User: The target is bacterial arsenate reductase: MLTVYGISNCDTIKKTLNWLKSNQMEFLFHDYKKQGVSRETIENWLSQTDWTTLVNKAGTTFKALSDEQKAAIVDSQSALELMLEKPSLIKRPVIENSGKIVKIGWKPEGL

The starting antibody Fv, with each chain numbered sequentially, is: VH: EVQLQQSGPELVKPGASVKVSCKASGYTINDSVIYWVKQNHGESLEWIAYILPPFDTSFYNQKFQGKATVTLDKSSSTAFMHLNSLTSEDSAVYYCARGKDSLDFWGQGTLVTVSA VL: QAVVTQESALTTSPGETVTLTCRSSTGAVMESNGVNWVQEKPDHLFSGLIGVSNKRAPGVPARFSGSLTGDKAVLTITGAQTEDEAIYFCALVYKNHRVFGGGTKLTVL

Structure prediction before any mutation:
């Protein structure tokens, strides 16, 4: 089962979901903003990839962090706690197939 | 006109590897799933794998996990399937196909023969 | 693992209506199974006929139609022609896995 994590009003997410629908792919959608994200989910991702791959440093949520907050993110544990508090820091989409990460972030080129 | 042009037949020995190509033309390769299918002895069809071009990712039939690796070169609009550690059970015709609402266009097939 | 079952062979005559069936070992064939019908003509010439929601692929003659009837997917050829002699495969989707039926060899005499 494919699961797409992100924020429903994001253009990249809209394009992702529309592509999947138009290609008859079955999936679940998880909205970070409406549902948050569980510790278990983030721990599962960190077992598969580095925390620097998950954190969206280019987004407004990261840029709005204080210098002290940015300096506190030094490992997977500190990144996990921040992503739990501010799910909008997580790159979008995160796409899973039955708990396995398939893709983290993408720009829909030519879409 | 949509076309999927596959590479020519392969005759190989057990334990060898082959790489089958599938060049797409007449459509935007990011618009559709690319499928790989095995036809055993001109009869049954088996699903091998599919590629989701916008996501640069592929999914495999568990039966072919470790046997097949599929890739896509977007600059040449060419999909590839690599089969490793070949045995006589891998002798078949292999197809690529395009699918959106339907599996509407297929390659001409690539015969792979594994002979001791 | 899901098994998809089709008639192994059928014989018809030009002008007759023939019905090919596609059954799932997991239960009734549903819209969510994304039924596809594919034709194989001699020399491994594959093309799509019917896709999701029983939509005909571009260029497919109107005599080909798909439906979900009872617990089965059905391909109907209304007014069969000699050129329709082929092998017909159905494919069903189970959580993004695709499973092909064994194919029905249609003879048109």
């Amino acid at each position: 089962m494919l699961t797409v994590y992100g924020i429903s009003n994001c253009d990249t997410i809209k394009k992702t979901l529309n592509w999947l629908k138009s290609n008859q792919m079955e999936f679940l959608f998880h909205d970070y903003k409406k549902q948050g994200v569980s510790r278990e989910t983030i721990e599962n991702w960190l077992s598969q990839t580095d925390w620097t791959t998950l954190v969206n440093k280019a987004g407004t949520t990261f840029k709005a962090l204080s210098d002290e907050q940015k300096a506190a993110i030094v490992d997977s544990q500190s990144a996990l706690e921040l992503m739990l508090e501010k799910p909008s820091l997580i790159k979008r989409p995160v796409i899973e197939n039955s708990g396995k990460i398939v893709k983290i972030g993408w720009k829909p080129e030519g879409l | 006109e949509v076309q999927l042009q596959q590479s020519g037949p392969e005759l190989v020995k057990p334990g060898a590897s082959v790489k089958v190509s599938c060049k797409a033309s007449g459509y935007t390769i990011n618009d559709s799933v690319i499928y790989w299918v095995k036809q055993n002895h001109g009869e049954s069809l088996e699903w091998i794998a599919y590629i989701l071009p916008p996501f640069d990712t592929s999914f495999y039939n568990q039966k072919f996990q470790g046997k097949a690796t599929v890739t896509l070169d977007k600059s040449s609009s060419t999909a590839f399937m690599h089969l490793n550690s070949l045995t006589s059970e891998d002798s078949a015709v292999y197809y690529c196909a395009r699918g959106k609402d339907s599996l509407d266009f297929w390659g001409q097939g690539t015969l792979v023969t594994v002979s001791a | 693992q899901a098994v998809v079952t089709q008639e192994s062979a059928l014989t018809t005559s030009p002008g007759e209506t023939v019905t090919l069936t596609c059954r799932s070992s997991t239960g009734a064939v549903m819209e969510s199974n994304g039924v596809n019908w594919v034709q194989e003509k001699p020399d491994h010439l594959f093309s799509g006929l019917i896709g999701v929601s029983n939509k005909r692929a571009p260029g497919v003659p109107a005599r080909f139609s798909g439906s979900l009837t009872g617990d089965k997917a059905v391909l109907t050829i209304t007014g069969a022609q000699t050129e329709d002699e082929a092998i017909y495969f159905c494919a069903l989707v189970y959580k993004n896995h695709r499973v092909f039926g064994g194919g029905t060899k249609l003879t048109v005499l």

Model: All structures and binding effects here are computed, not measured.

User: Would heavy-chain F55Q with light-chain N96H make the binder better?

Model: Probably not; predicted binding is far worse. Heavy-chain Phe55 lies against the target's Thr16, Trp19, Leu20, Ile95 and Trp106, a mostly hydrophobic patch that polar glutamine may suit poorly. Light-chain Asn96 touches target Met25 and Glu26 and hydrogen-bonds to the Glu26 backbone. The variant cannot be placed reliably, and either mutation could be responsible.

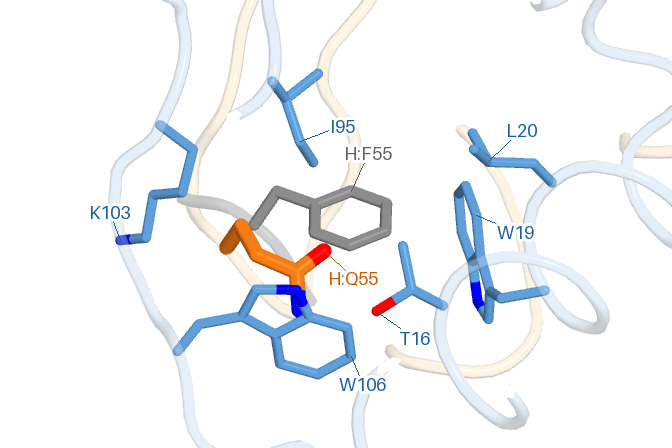
Heavy-chain F55Q overlaid on the earlier pose near target Trp19, Leu20, Ile95 and Trp106, with the old side chain gray, the new one orange and target residues blue. Each close-up shows one of several predicted models, with close polar atoms joined by dashes; the discussion ignores those that don't recur across predictions.

User: I'm thinking about heavy-chain L52Y with light-chain N96F. Worth it?

Model: Probably not; binding is predicted to fall sharply. Heavy-chain Leu52 rests against target Trp19, where tyrosine may be too bulky, and phenylalanine lacks the hydrogen-bonding amide of light-chain Asn96. No trustworthy pose emerges, and the two effects cannot be separated.

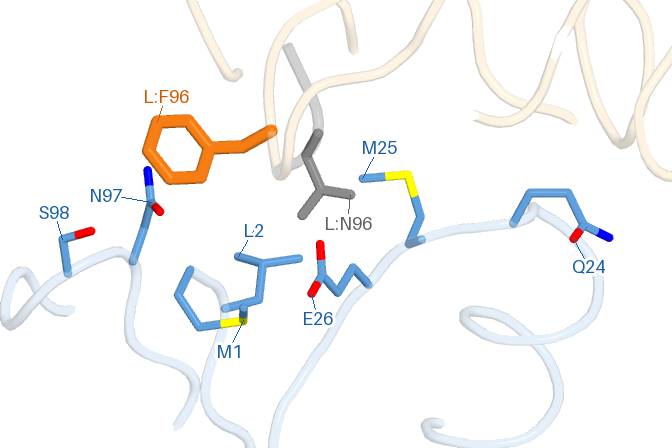
Light-chain N96F overlaid on the earlier pose near target Gln24, Met25 and Glu26.

User: Would heavy-chain F55K alone leave the binder binding any differently from the running best?

Model: Yes, much more weakly in the prediction. The binding mode becomes uncertain, this time from a single mutation. Lysine gives up the ring that fits among the target's Trp19, Leu20 and Trp106, and a charge in that greasy patch is probably costly.

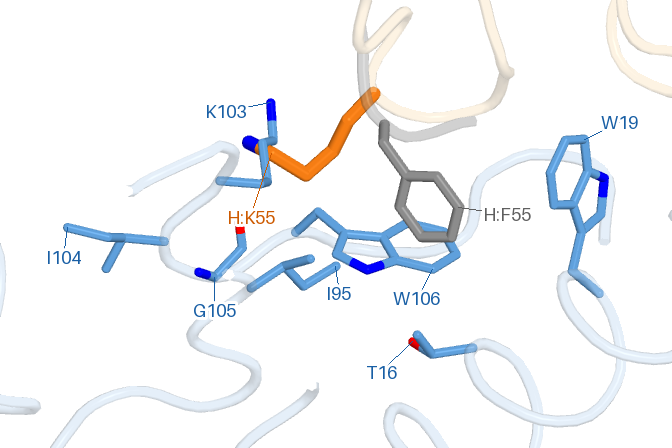
Heavy-chain F55K overlaid on the earlier pose near target Trp19, Ile95, Lys103 and Trp106.

User: Would light-chain V52Q make the binder better?

Model: Probably not; predicted binding looks unchanged. Valine and glutamine both lean against target Gln24, so this CDR-L2 position seems to accept either chemistry. Heavy-chain Val33 gains contact with target Met25, and the heavy-chain Asp101 backbone bonds to target Gln24, without evident benefit. The starting design remains the running best.

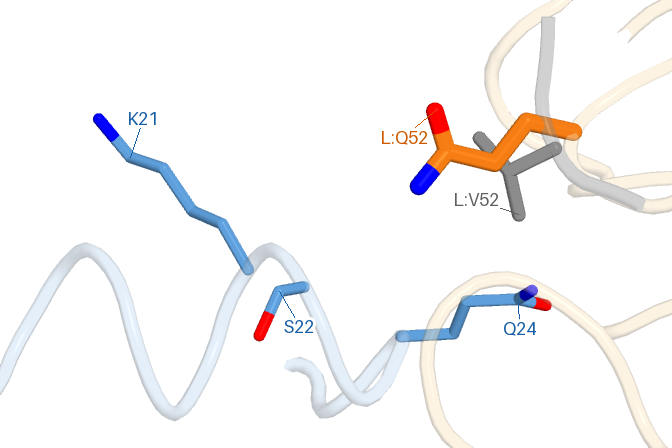
Light-chain V52Q near target Lys21, Ser22 and Gln24, with the old binder overlaid on the new pose.

User: Is heavy-chain F55I worth trying?

Model: Probably not; binding is predicted to fall. Isoleucine keeps the target's Ile95 and Trp106 and reaches Leu2, Val102 and Lys103, but leaves Thr16, Trp19 and Leu20. Heavy-chain Asn30, Val33 and Pro53 also lose their hold on target Trp19. Being hydrophobic is apparently not enough here, and the flat ring may help seat the binder against that tryptophan.

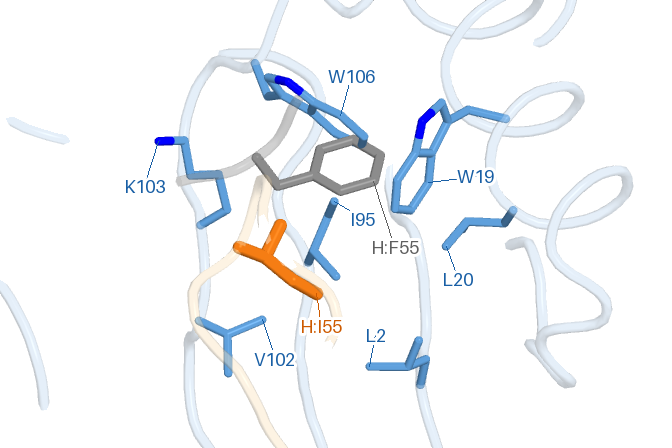
Heavy-chain F55I among target Leu2, Trp19, Ile95, Val102, Lys103 and Trp106.

User: Would heavy-chain G99E change binding from the running best?

Model: Yes, it is predicted to bind more strongly. Glycine and glutamate alike only graze target Asn23. Next door, heavy-chain Lys100 gains a hydrogen bond to target Ser22, while heavy-chain Val33 loses contact with target Trp19. The benefit may be indirect, with a side chain steadying CDR-H3 where glycine leaves it flexible. This becomes the running best.

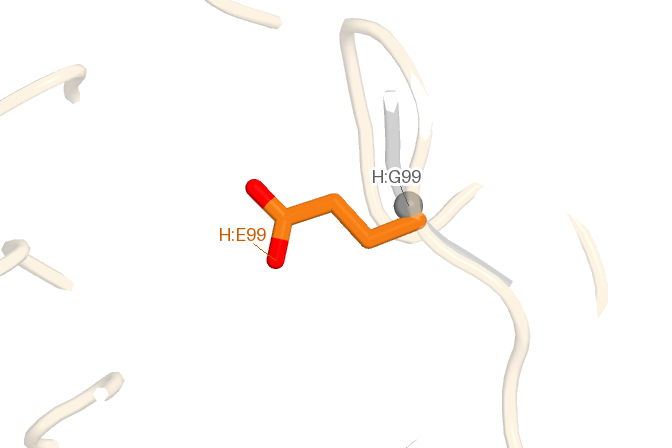
Heavy-chain G99E, with no target residue close enough to draw.

User: Would light-chain A28L make the binder better?

Model: Probably not; predicted binding is far worse. Neither alanine nor leucine makes lasting contact with the target, so the contacts do not explain the drop. The larger side chain might disturb CDR-L1.

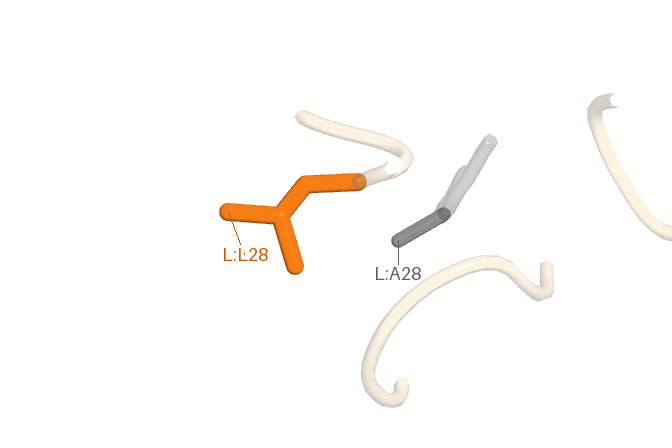
Light-chain A28L, with no target residue close enough to draw.

User: I'm considering heavy-chain P54W. Worth it?

Model: Probably not; a large loss of binding is predicted. Heavy-chain Pro54 nestles against the target's Trp19 and Trp106, and its backbone hydrogen-bonds to Trp106. With tryptophan there, no dependable pose is found. It plausibly crowds the site and removes proline's restraint on CDR-H2.

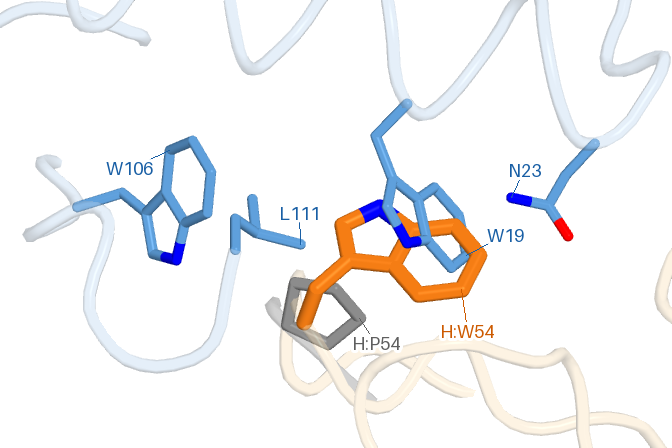
Heavy-chain P54W overlaid on the earlier pose near target Trp19, Asn23, Trp106 and Leu111.

User: Would heavy-chain E99S bind any differently from the running best?

Model: Yes, more strongly, according to the prediction. Serine, like glutamate, only brushes target Asn23, but the backbones of heavy-chain Asp31 and Val33 regain hydrogen bonds to that residue. A small, neutral side chain may support CDR-H3 while letting CDR-H1 settle closer. Ser99 is carried forward.

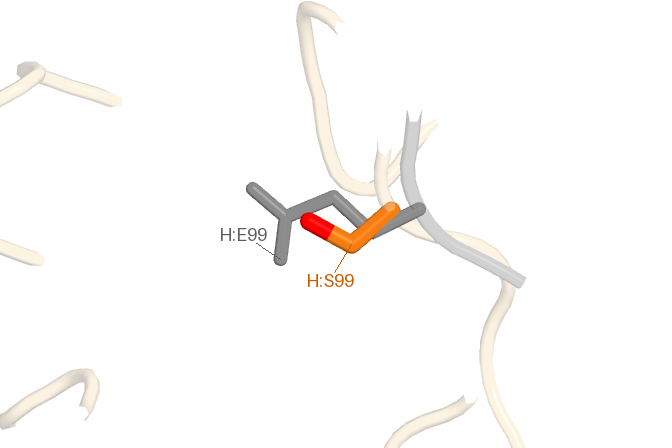
Heavy-chain E99S, with no target residue close enough to draw.

User: Would heavy-chain T57L with light-chain N33L make the binder better?

Model: Probably, yes; predicted binding improves. Heavy-chain Thr57 hardly reaches target Val102, whereas leucine lies against Val102 and Lys103, whose nonpolar carbons should suit it. Light-chain position 33 has no consistent target contact before or after.

The neighbours adjust too. Heavy-chain Pro54 trades packing against target Trp106 for Pro108 and forms a backbone-to-backbone hydrogen bond with Glu109. Heavy-chain Phe55 leaves target Ile95 and bonds through its backbone to Lys103, while heavy-chain Val33 loses its bond to target Asn23. The contacts point toward Leu57, but this trial isolates neither mutation. Both join the running best.

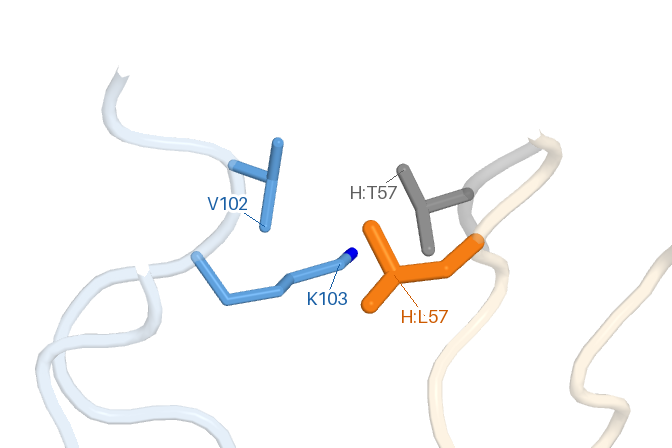
Heavy-chain T57L beside target Val102 and Lys103.

User: What about heavy-chain L57P? Worth it?

Model: Probably not; binding is predicted to fall steeply. Proline loses leucine's contacts with target Val102 and Lys103, and may bend the loop unfavourably. The binder shifts, and although heavy-chain Pro54 and Phe55 pick up some packing, heavy-chain Asn30 and Asp31 lose their hydrogen bonds to the target's Trp19, Glu109 and Asn23.

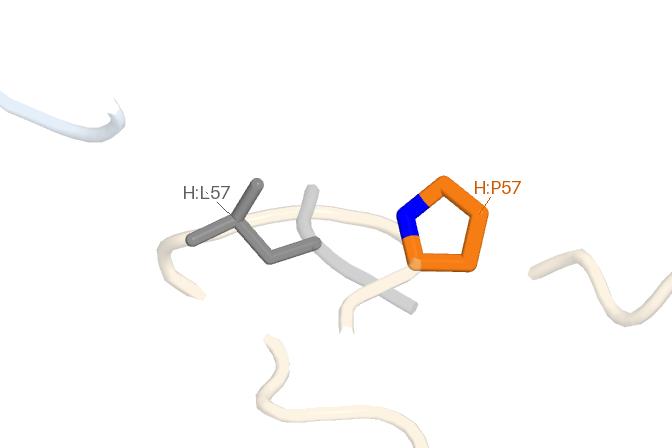
Heavy-chain L57P, with the old binder overlaid on the new pose and no target residue close enough to draw.

User: Would heavy-chain L52F with light-chain V93F change binding from the running best?

Model: Yes, it is expected to be much weaker. Heavy-chain Phe52 keeps leucine's contacts with target Trp19 and Met25 and adds Leu20 and Asn23. Light-chain Phe93 reaches target Gln24, where valine has no regular contact. But the pose moves, and the hydrogen bonds from heavy-chain Asn30 and Asp31 disappear. Either ring, or both, may push the binder out of register, so more contact need not mean a better fit.

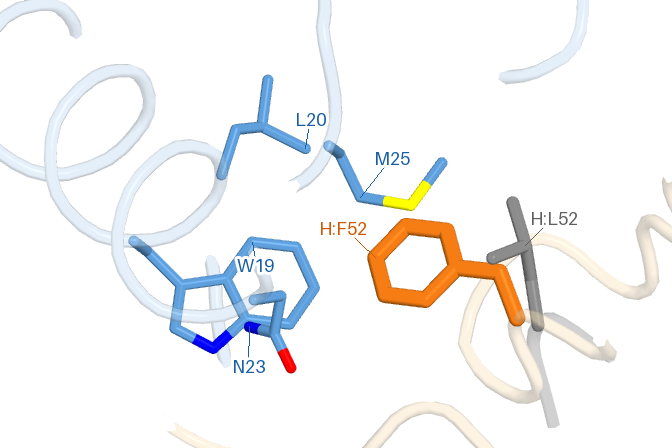
Heavy-chain L52F near target Trp19, Leu20, Asn23 and Met25, with the old binder overlaid on the new pose.

User: Would heavy-chain N30D with heavy-chain F55Y make the binder better?

Model: Probably not; it looks far worse in the model. Heavy-chain Asn30 bonds through its backbone to target Trp19 and through its side chain to the Glu109 backbone. Aspartate only skims Trp19; it lacks the amide donor and may be repelled by Glu109. Heavy-chain Tyr55 keeps target Trp19 and rests against Ile95 and Lys103, but loses Thr16, Pro108 and the backbone bond to Lys103. The binder shifts, and new contacts around target Ser22, Gln24 and Glu26 apparently do not compensate. Neither mutation can be singled out.

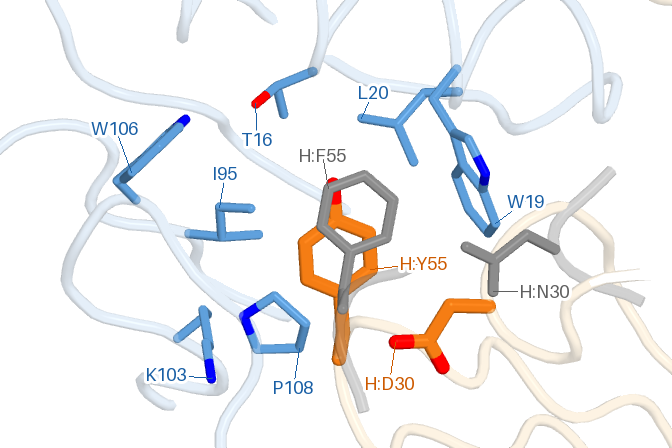
Heavy-chain F55Y and N30D near target Thr16, Trp19, Ile95, Lys103 and Pro108.

User: I'm thinking about heavy-chain L57T with heavy-chain K100Q. Worth it?

Model: Probably not; a large drop in binding is predicted. Threonine keeps target Val102 but lets go of Lys103. Heavy-chain Lys100 hydrogen-bonds to target Ser22 and lies along Asn23, whereas the shorter glutamine holds neither. Heavy-chain Asn30 and Asp31 also lose their bonds to target Glu109 and Asn23, respectively. Both mutations remove contacts, so both may contribute.

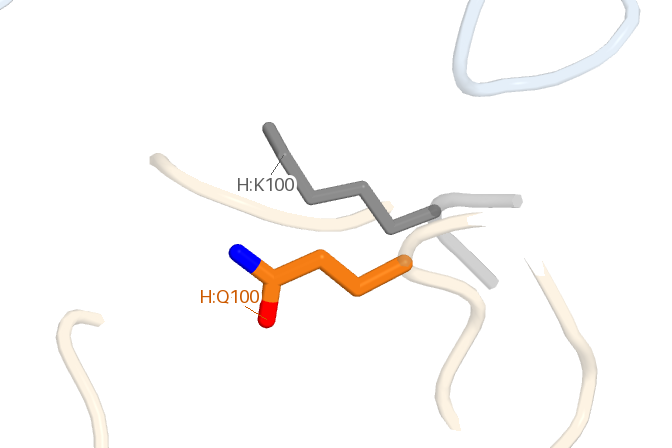
Heavy-chain K100Q, with the old binder overlaid on the new pose and no target residue close enough to draw.

User: Would heavy-chain D31S bind any differently from the running best?

Model: Yes, more weakly in the prediction. The backbone of heavy-chain Asp31 bonds to target Asn23, but with serine it bonds to Trp19 instead. The pose shifts, and heavy-chain Asn30 loses its bonds to target Trp19 and Glu109, despite new contacts from heavy-chain Val33 and Pro54. Since aspartate's bond comes from its backbone, its side chain may matter indirectly, by positioning CDR-H1.

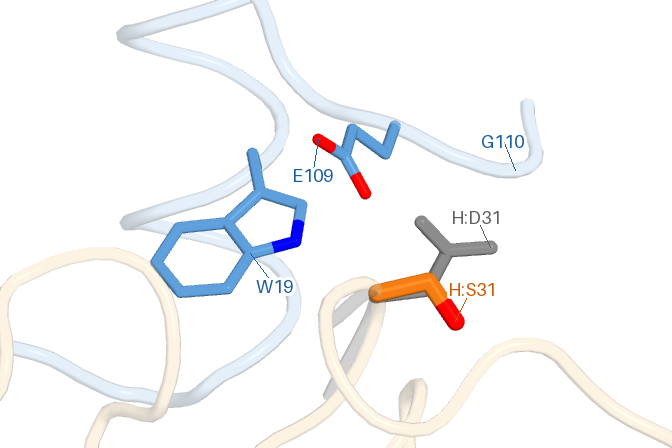
Heavy-chain D31S near target Trp19, Glu109 and Gly110, with the old binder overlaid on the new pose.

User: Which design is best overall?

Model: The one carrying heavy-chain T57L and G99S with light-chain N33L. It is predicted to bind far better than the start, with a confidently modelled interface.

Its sequence is: VH: EVQLQQSGPELVKPGASVKVSCKASGYTINDSVIYWVKQNHGESLEWIAYILPPFDLSFYNQKFQGKATVTLDKSSSTAFMHLNSLTSEDSAVYYCARSKDSLDFWGQGTLVTVSA VL: QAVVTQESALTTSPGETVTLTCRSSTGAVMESLGVNWVQEKPDHLFSGLIGVSNKRAPGVPARFSGSLTGDKAVLTITGAQTEDEAIYFCALVYKNHRVFGGGTKLTVL

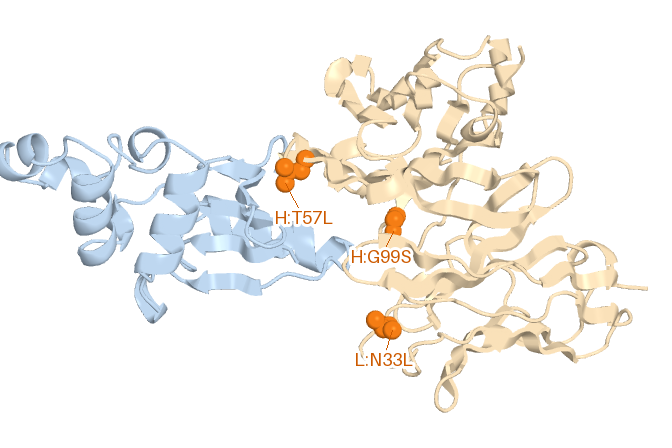
The final complex, with the target pale blue, the binder pale orange and side chains that differ from the start as orange spheres.

User: What does this target want from a binder?

Model: The predictions favor a close-fitting, hydrophobic CDR-H2 around target Trp19. On the heavy chain, that means leucine at 52, prolines at 53 and 54, and phenylalanine at 55, with leucine at 57 reaching target Val102 and Lys103. Heavy-chain Tyr50 and Phe59 extend the aromatic contact to the target's Met25, Leu2 and Asn97.

Around this core they favor polar partners: heavy-chain Asn30 for target Trp19 and Glu109, Asp31 for Asn23, Lys100 for Ser22, Asp101 for Gln24, and framework Lys74 for a salt bridge with Glu109. Light-chain Asn96 bonds to the target's Glu26 backbone. Small, polar serine does best of the residues tried at heavy-chain 99, and light-chain 52 accepts valine or glutamine.

They disfavor lysine or isoleucine at heavy-chain 55, tryptophan at 54, proline at 57, serine at 31, and leucine at light-chain 28. Aromatics at heavy-chain 52 and replacements for light-chain Asn96 also look risky, though they appear only in paired mutations. Above all, the predictions favor added packing only when it preserves the pose and the hydrogen bonds from heavy-chain Asn30 and Asp31.